Target, the ribonuclease P protein component: MPGAAFGKNRRLLKSSDYTEVFDNNSVRVAHPNLLILSQPNGTETSRLGLVIGKKNVPTAVARNKIKRVVRETFRLTELPVAVDLVFLARKDLGKLSSAELAALIRQSWGRLTARLNKEINRDA

Starting minibinder: EILEERVLTVELPMKDGSEETYTVTFRISRSTERPGYYLVESTAEAPDGRTSRRRFFFPSLEEIDSEAEDFAELYIGLAFDTDGIDFDFDNQ

All structures and outcomes below were predicted computationally, and none was measured.

## Candidate 1: F87N+F89I

Binder F87, on strand 5, lay against target Y18 and V51, and loop residue F89 against target L13, K14, S15 and Y18. The candidate performed in silico much like the starting design, which remained the reference, or running best. N87 only grazed target Y18 and L50, while I89 kept all its partners but L13. New packing of binder D86 against target I52 and R63 may have offset the losses.

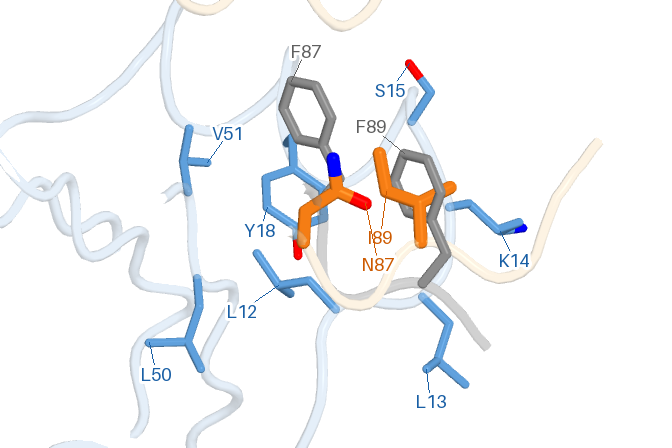
F87N+F89I near target K14, Y18 and V51, with old side chains gray, new ones orange and target residues blue. Dashes in these pictures mark polar contacts in a single prediction; the description keeps to bonds found in a majority of the models.

## Candidate 2: L78D

Binder L78, on helix 1, rested against target T19. Predicted binding was essentially unchanged, and the mutation was not kept. D78 found no stable partner and binder Y75 lost target F22 and D23, but new contacts with target K54 and K55 possibly compensated.

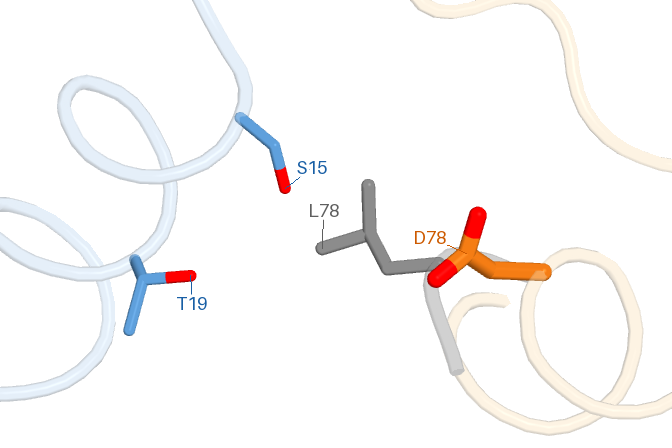
L78D beside target S15 and T19.

## Candidate 3: S66K+F71R

On the binder helix, the S66 backbone hydrogen-bonded to target R90, and F71 covered target L35 and L37. The pair underperformed in silico and was dropped. The binder could not be placed reliably. Arginine probably suited the leucine patch poorly, and lysine may have repelled target R90, but the effects were not separated.

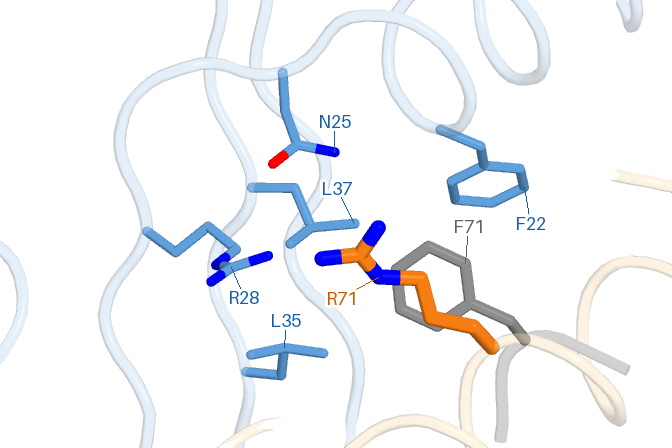
F71R with target F22, R28, L35 and L37.

## Candidate 4: R34K+S66E

Binder loop residue R34 touched target N24 and hydrogen-bonded to the backbone of D23 and N25, while binder S66 engaged target R90. This candidate was a poorer predicted binder, so the reference stood. Its placement was too uncertain for contacts to explain the decline.

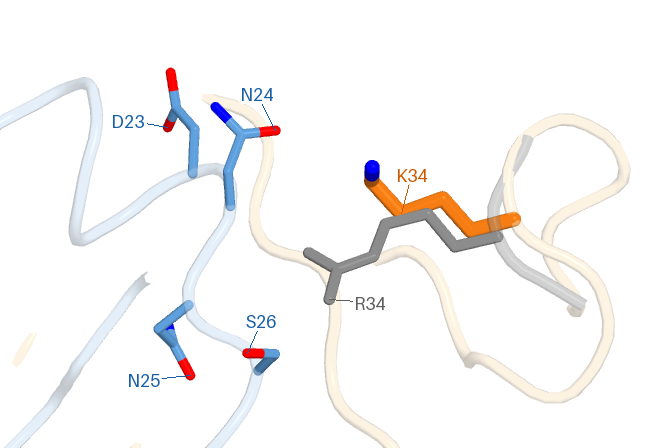
R34K, overlaid on the reference pose, near target D23, N24 and N25.

## Candidate 5: E69H

Binder E69, on the helix, had no persistent target contact. Its replacement was computed to be neutral and was not retained. H69 was likewise unengaged, suggesting that the position contributed little here. The hydrogen bond from binder Y75 to target D23 disappeared without evident cost.

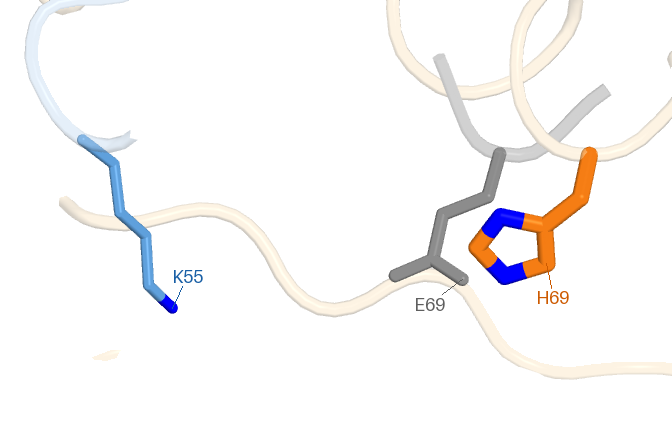
E69H near target K55.

## Candidate 6: D88E+D90N

Binder D88 formed a salt bridge with target R71 and backbone hydrogen bonds with target Y18 and L50; binder D90 brushed target R11. The candidate was level with the reference by the score and did not replace it. E88 preserved those bonds and leaned on target L50 and K67, while N90 skimmed target L13. Keeping the carboxylate probably made the longer side chain acceptable.

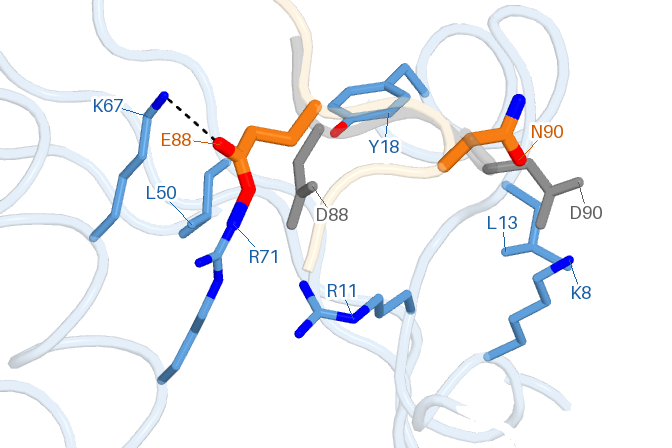
D88E+D90N among target R11, Y18, L50 and R71.

## Candidate 7: R34N+F58D

Binder R34 contacted the target from D23 to N25, and binder F58, on strand 4, lay against target R28. Weaker binding was predicted, and both mutations were discarded. No dependable binding arrangement emerged. Removing an aromatic face from beside the arginine was a plausible cause, though F58D was not tested alone.

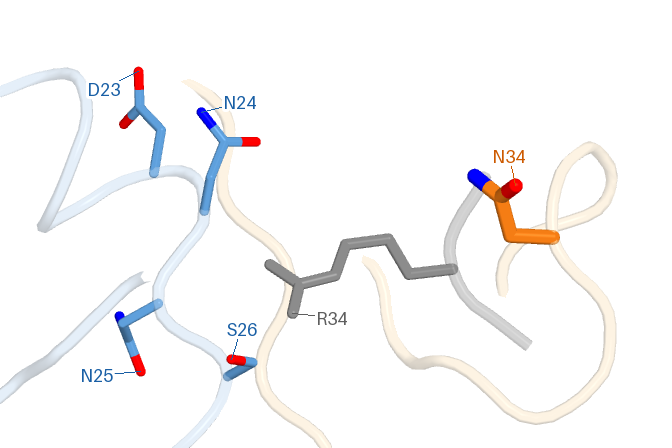
R34N, superimposed on the reference pose, beside target D23, N24 and N25.

## Candidate 8: E63Q+S66N

Binder E63 made marginal contact with target R28, and binder S66 bonded to target R90. The mutations made no appreciable difference in silico and were left behind. Q63 had no lasting partner, whereas N66 kept the bond, presumably because it ran through the backbone and did not require serine.

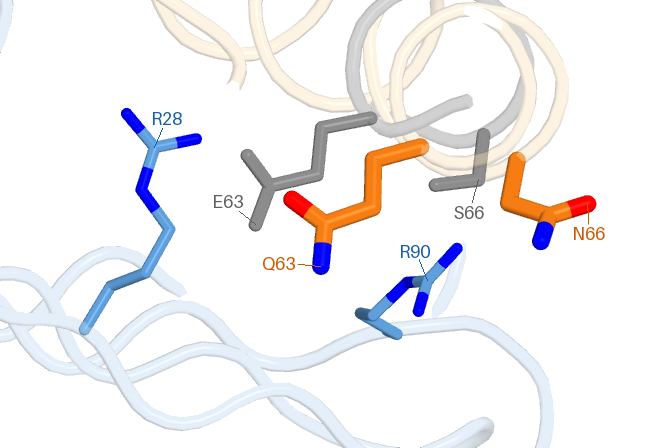
E63Q+S66N with target R28 and R90.

## Candidate 9: R34E

This mutation reversed the charge of binder R34, the partner of target D23, N24 and N25. Predicted binding held steady, and the reference was unchanged. E34 kept none of those contacts, so they appeared dispensable. By inference, S66E and F58D were the likelier liabilities in candidates 4 and 7.

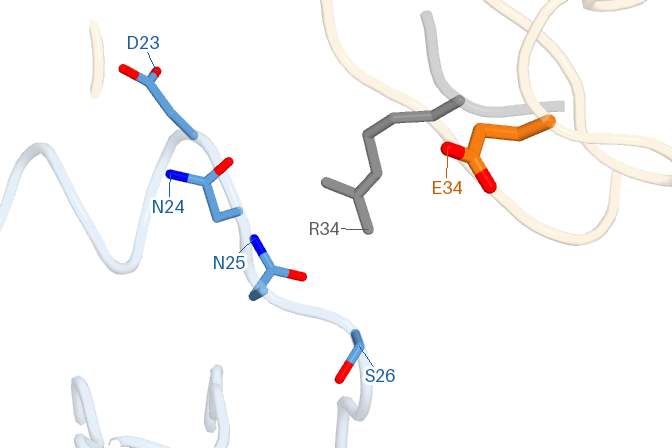
R34E near target D23, N24 and N25.

## Candidate 10: L74I

Binder L74, on the helix, sat against a hydrophobic patch of target F22, V51 and L88. The candidate outperformed the reference in silico and replaced it. I74 touched the same residues, while hydrogen bonds appeared from binder Y75 to the target T19 backbone and from the binder E11 backbone to target K55. Binder D86 also packed against target I52. Isoleucine branches closer to the backbone and may have seated the helix better.

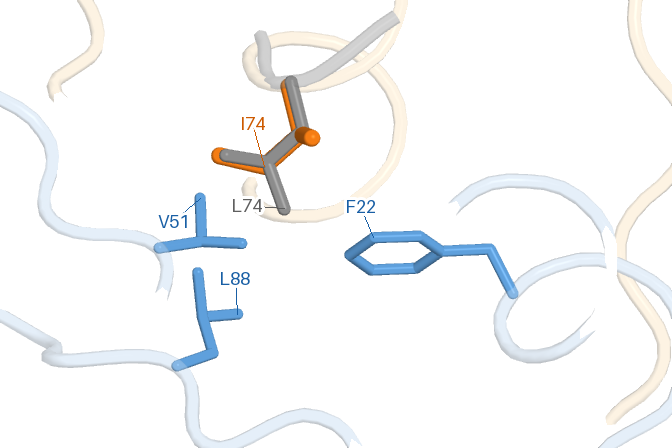
L74I against target F22, V51 and L88.

## Candidate 11: E73H+I74M

Binder E73 formed a salt bridge with target K55, and binder I74 occupied the hydrophobic patch. The combination was computed to be unfavorable and was rejected. H73 lost the salt bridge. M74 still reached target F22, V51 and L88, but binder Y75 lost its hold on target T19 and F22. Either the missing charge or the more flexible methionine could have been responsible.

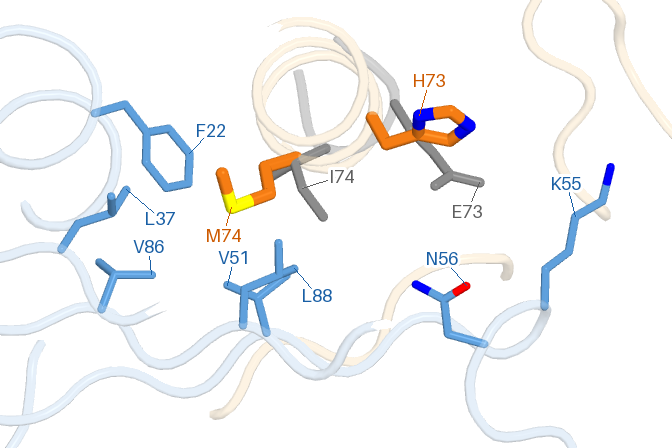
E73H+I74M with target F22, V51, K55 and L88.

## Candidate 12: R55K+D88Q

Binder R55 lightly touched target D23, and binder D88 paired with target R71. Inferior by the score, this candidate was set aside. K55 of the binder remained peripheral. Q88 kept its backbone bonds and added a hydrogen bond to the target L48 backbone, but its salt bridge with R71 became a hydrogen bond. Since glutamate had been tolerated, loss of charge was the likelier cause.

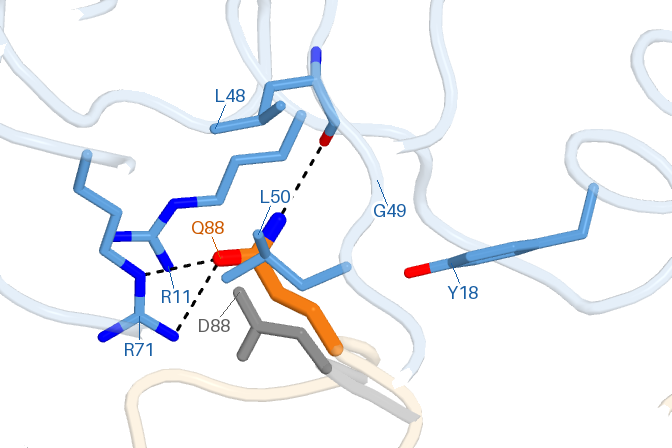
D88Q among target Y18, L48, L50 and R71.

## Candidate 13: F56H+D70S

Binder F56, on strand 4, lacked a stable partner, while binder D70 formed a salt bridge with target R90. The candidate was predicted to bind more tightly and became the reference, with L74I retained. H56 lay against target F22 and hydrogen-bonded to its backbone, which a phenylalanine side chain cannot do. S70 held target R90 through a hydrogen bond. Binder P13 also gained contact with target K54 and K55, and binder R54 paired with target D23. The added contacts may explain the gain, but neither mutation was isolated.

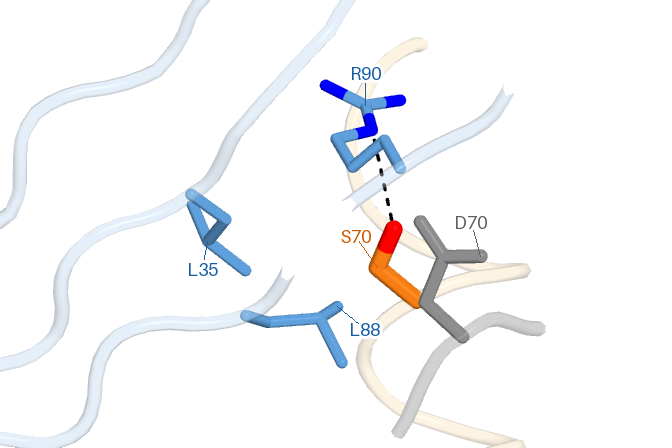
D70S beside target L35, L88 and R90.

## Candidate 14: F89P+D90E

Binder F89 spanned target L13, K14, S15 and Y18, and in this reference binder D90 formed a salt bridge with target R11. The pair underperformed by a wide margin in silico and was dropped. P89 retained only L13 and added a backbone bond to R11, which E90 scarcely reached. Binder D86 also lost its backbone pairing with target I52, suggesting that proline's rigidity may have disturbed the preceding strand.

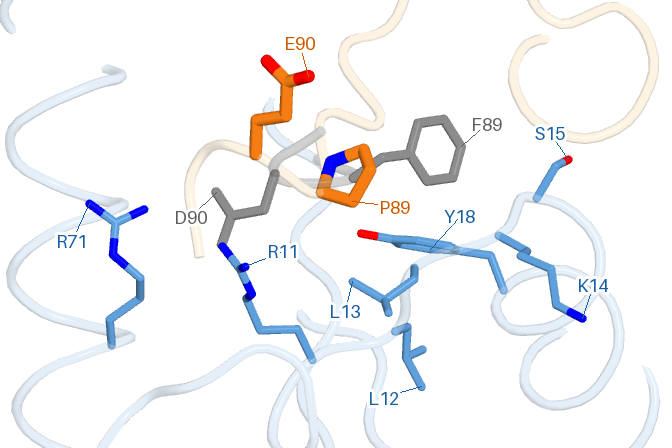
F89P+D90E with target R11, L13, K14, S15 and Y18.

## Candidate 15: M14E

Binder M14, on strand 1, made only glancing contact with target K54. The mutant was a far poorer predicted binder and was not kept. E14 had no stable partner, binder P13 lost target K54 and K55, and binder L78 lost target T19, although binder G84 gained a backbone bond to K54. Methionine may have supported the binder's own packing; its direct contact did not explain so large an effect.

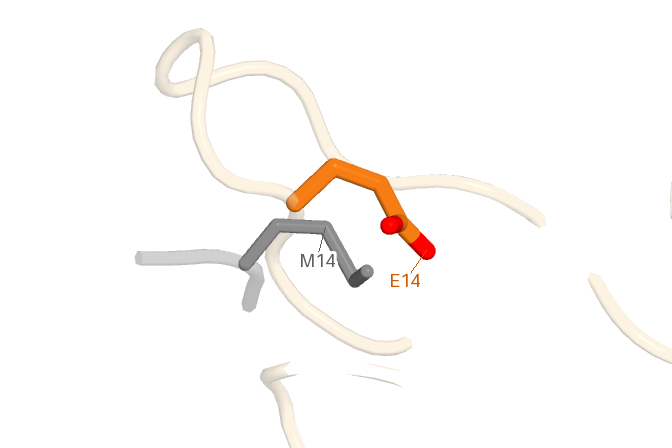
M14E, with no target residue near enough to be drawn.

## Candidate 16: Y75Q+N91D

Binder Y75 rested on target F22, and binder loop residue N91 had no persistent contact. The candidate proved superior by the score and became the reference. Q75 still touched F22 and D91 remained free, so the contacts did not explain the gain. Extra negative charge near a basic target was one possible contribution.

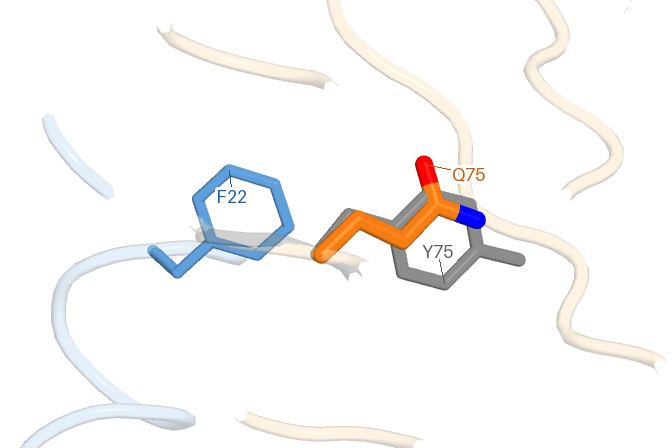
Y75Q beside target F22.

## Final design

The best design was candidate 16, which carried L74I+F56H+D70S+Y75Q+N91D. It far outperformed the starting design in silico, and its interface was predicted with confidence.

Final sequence: EILEERVLTVELPMKDGSEETYTVTFRISRSTERPGYYLVESTAEAPDGRTSRRRHFFPSLEEIDSEAESFAEIQIGLAFDTDGIDFDFDDQ

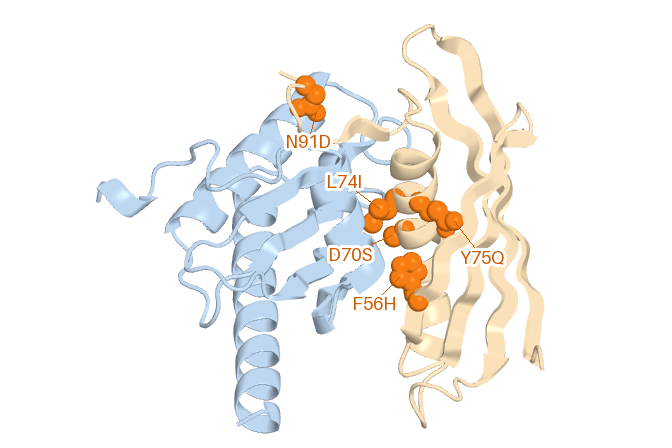
The final complex, with the target pale blue, the binder pale orange and side chains that differ from the start as orange spheres.

## What the predictions favored

The modelled interface centered on the binder helix, where F71 and I74 covered target F22, L35, L37 and L88. The predictions favored isoleucine over leucine at 74 and were consistent with keeping an aromatic residue at 71. Around this core, acidic binder residues E67 and E73 paired with target R28 and K55, and binder F58 also met R28. Polar side chains were favored at binder positions 56, 70 and 75, though only as the pairs F56H+D70S and Y75Q+N91D.

A second anchor lay near the binder's C terminus, where D86 and D88 bonded to the target backbone and formed salt bridges with target K67 and R71. Binder position 88 appeared to need an acid of either length, and position 89 a bulky hydrophobic residue.

The predictions argued most directly against glutamate in place of binder M14. Paired mutations also cautioned against proline at binder position 89, charged residues at 58, 66 or 71, and removal of the acid at 73 or 88.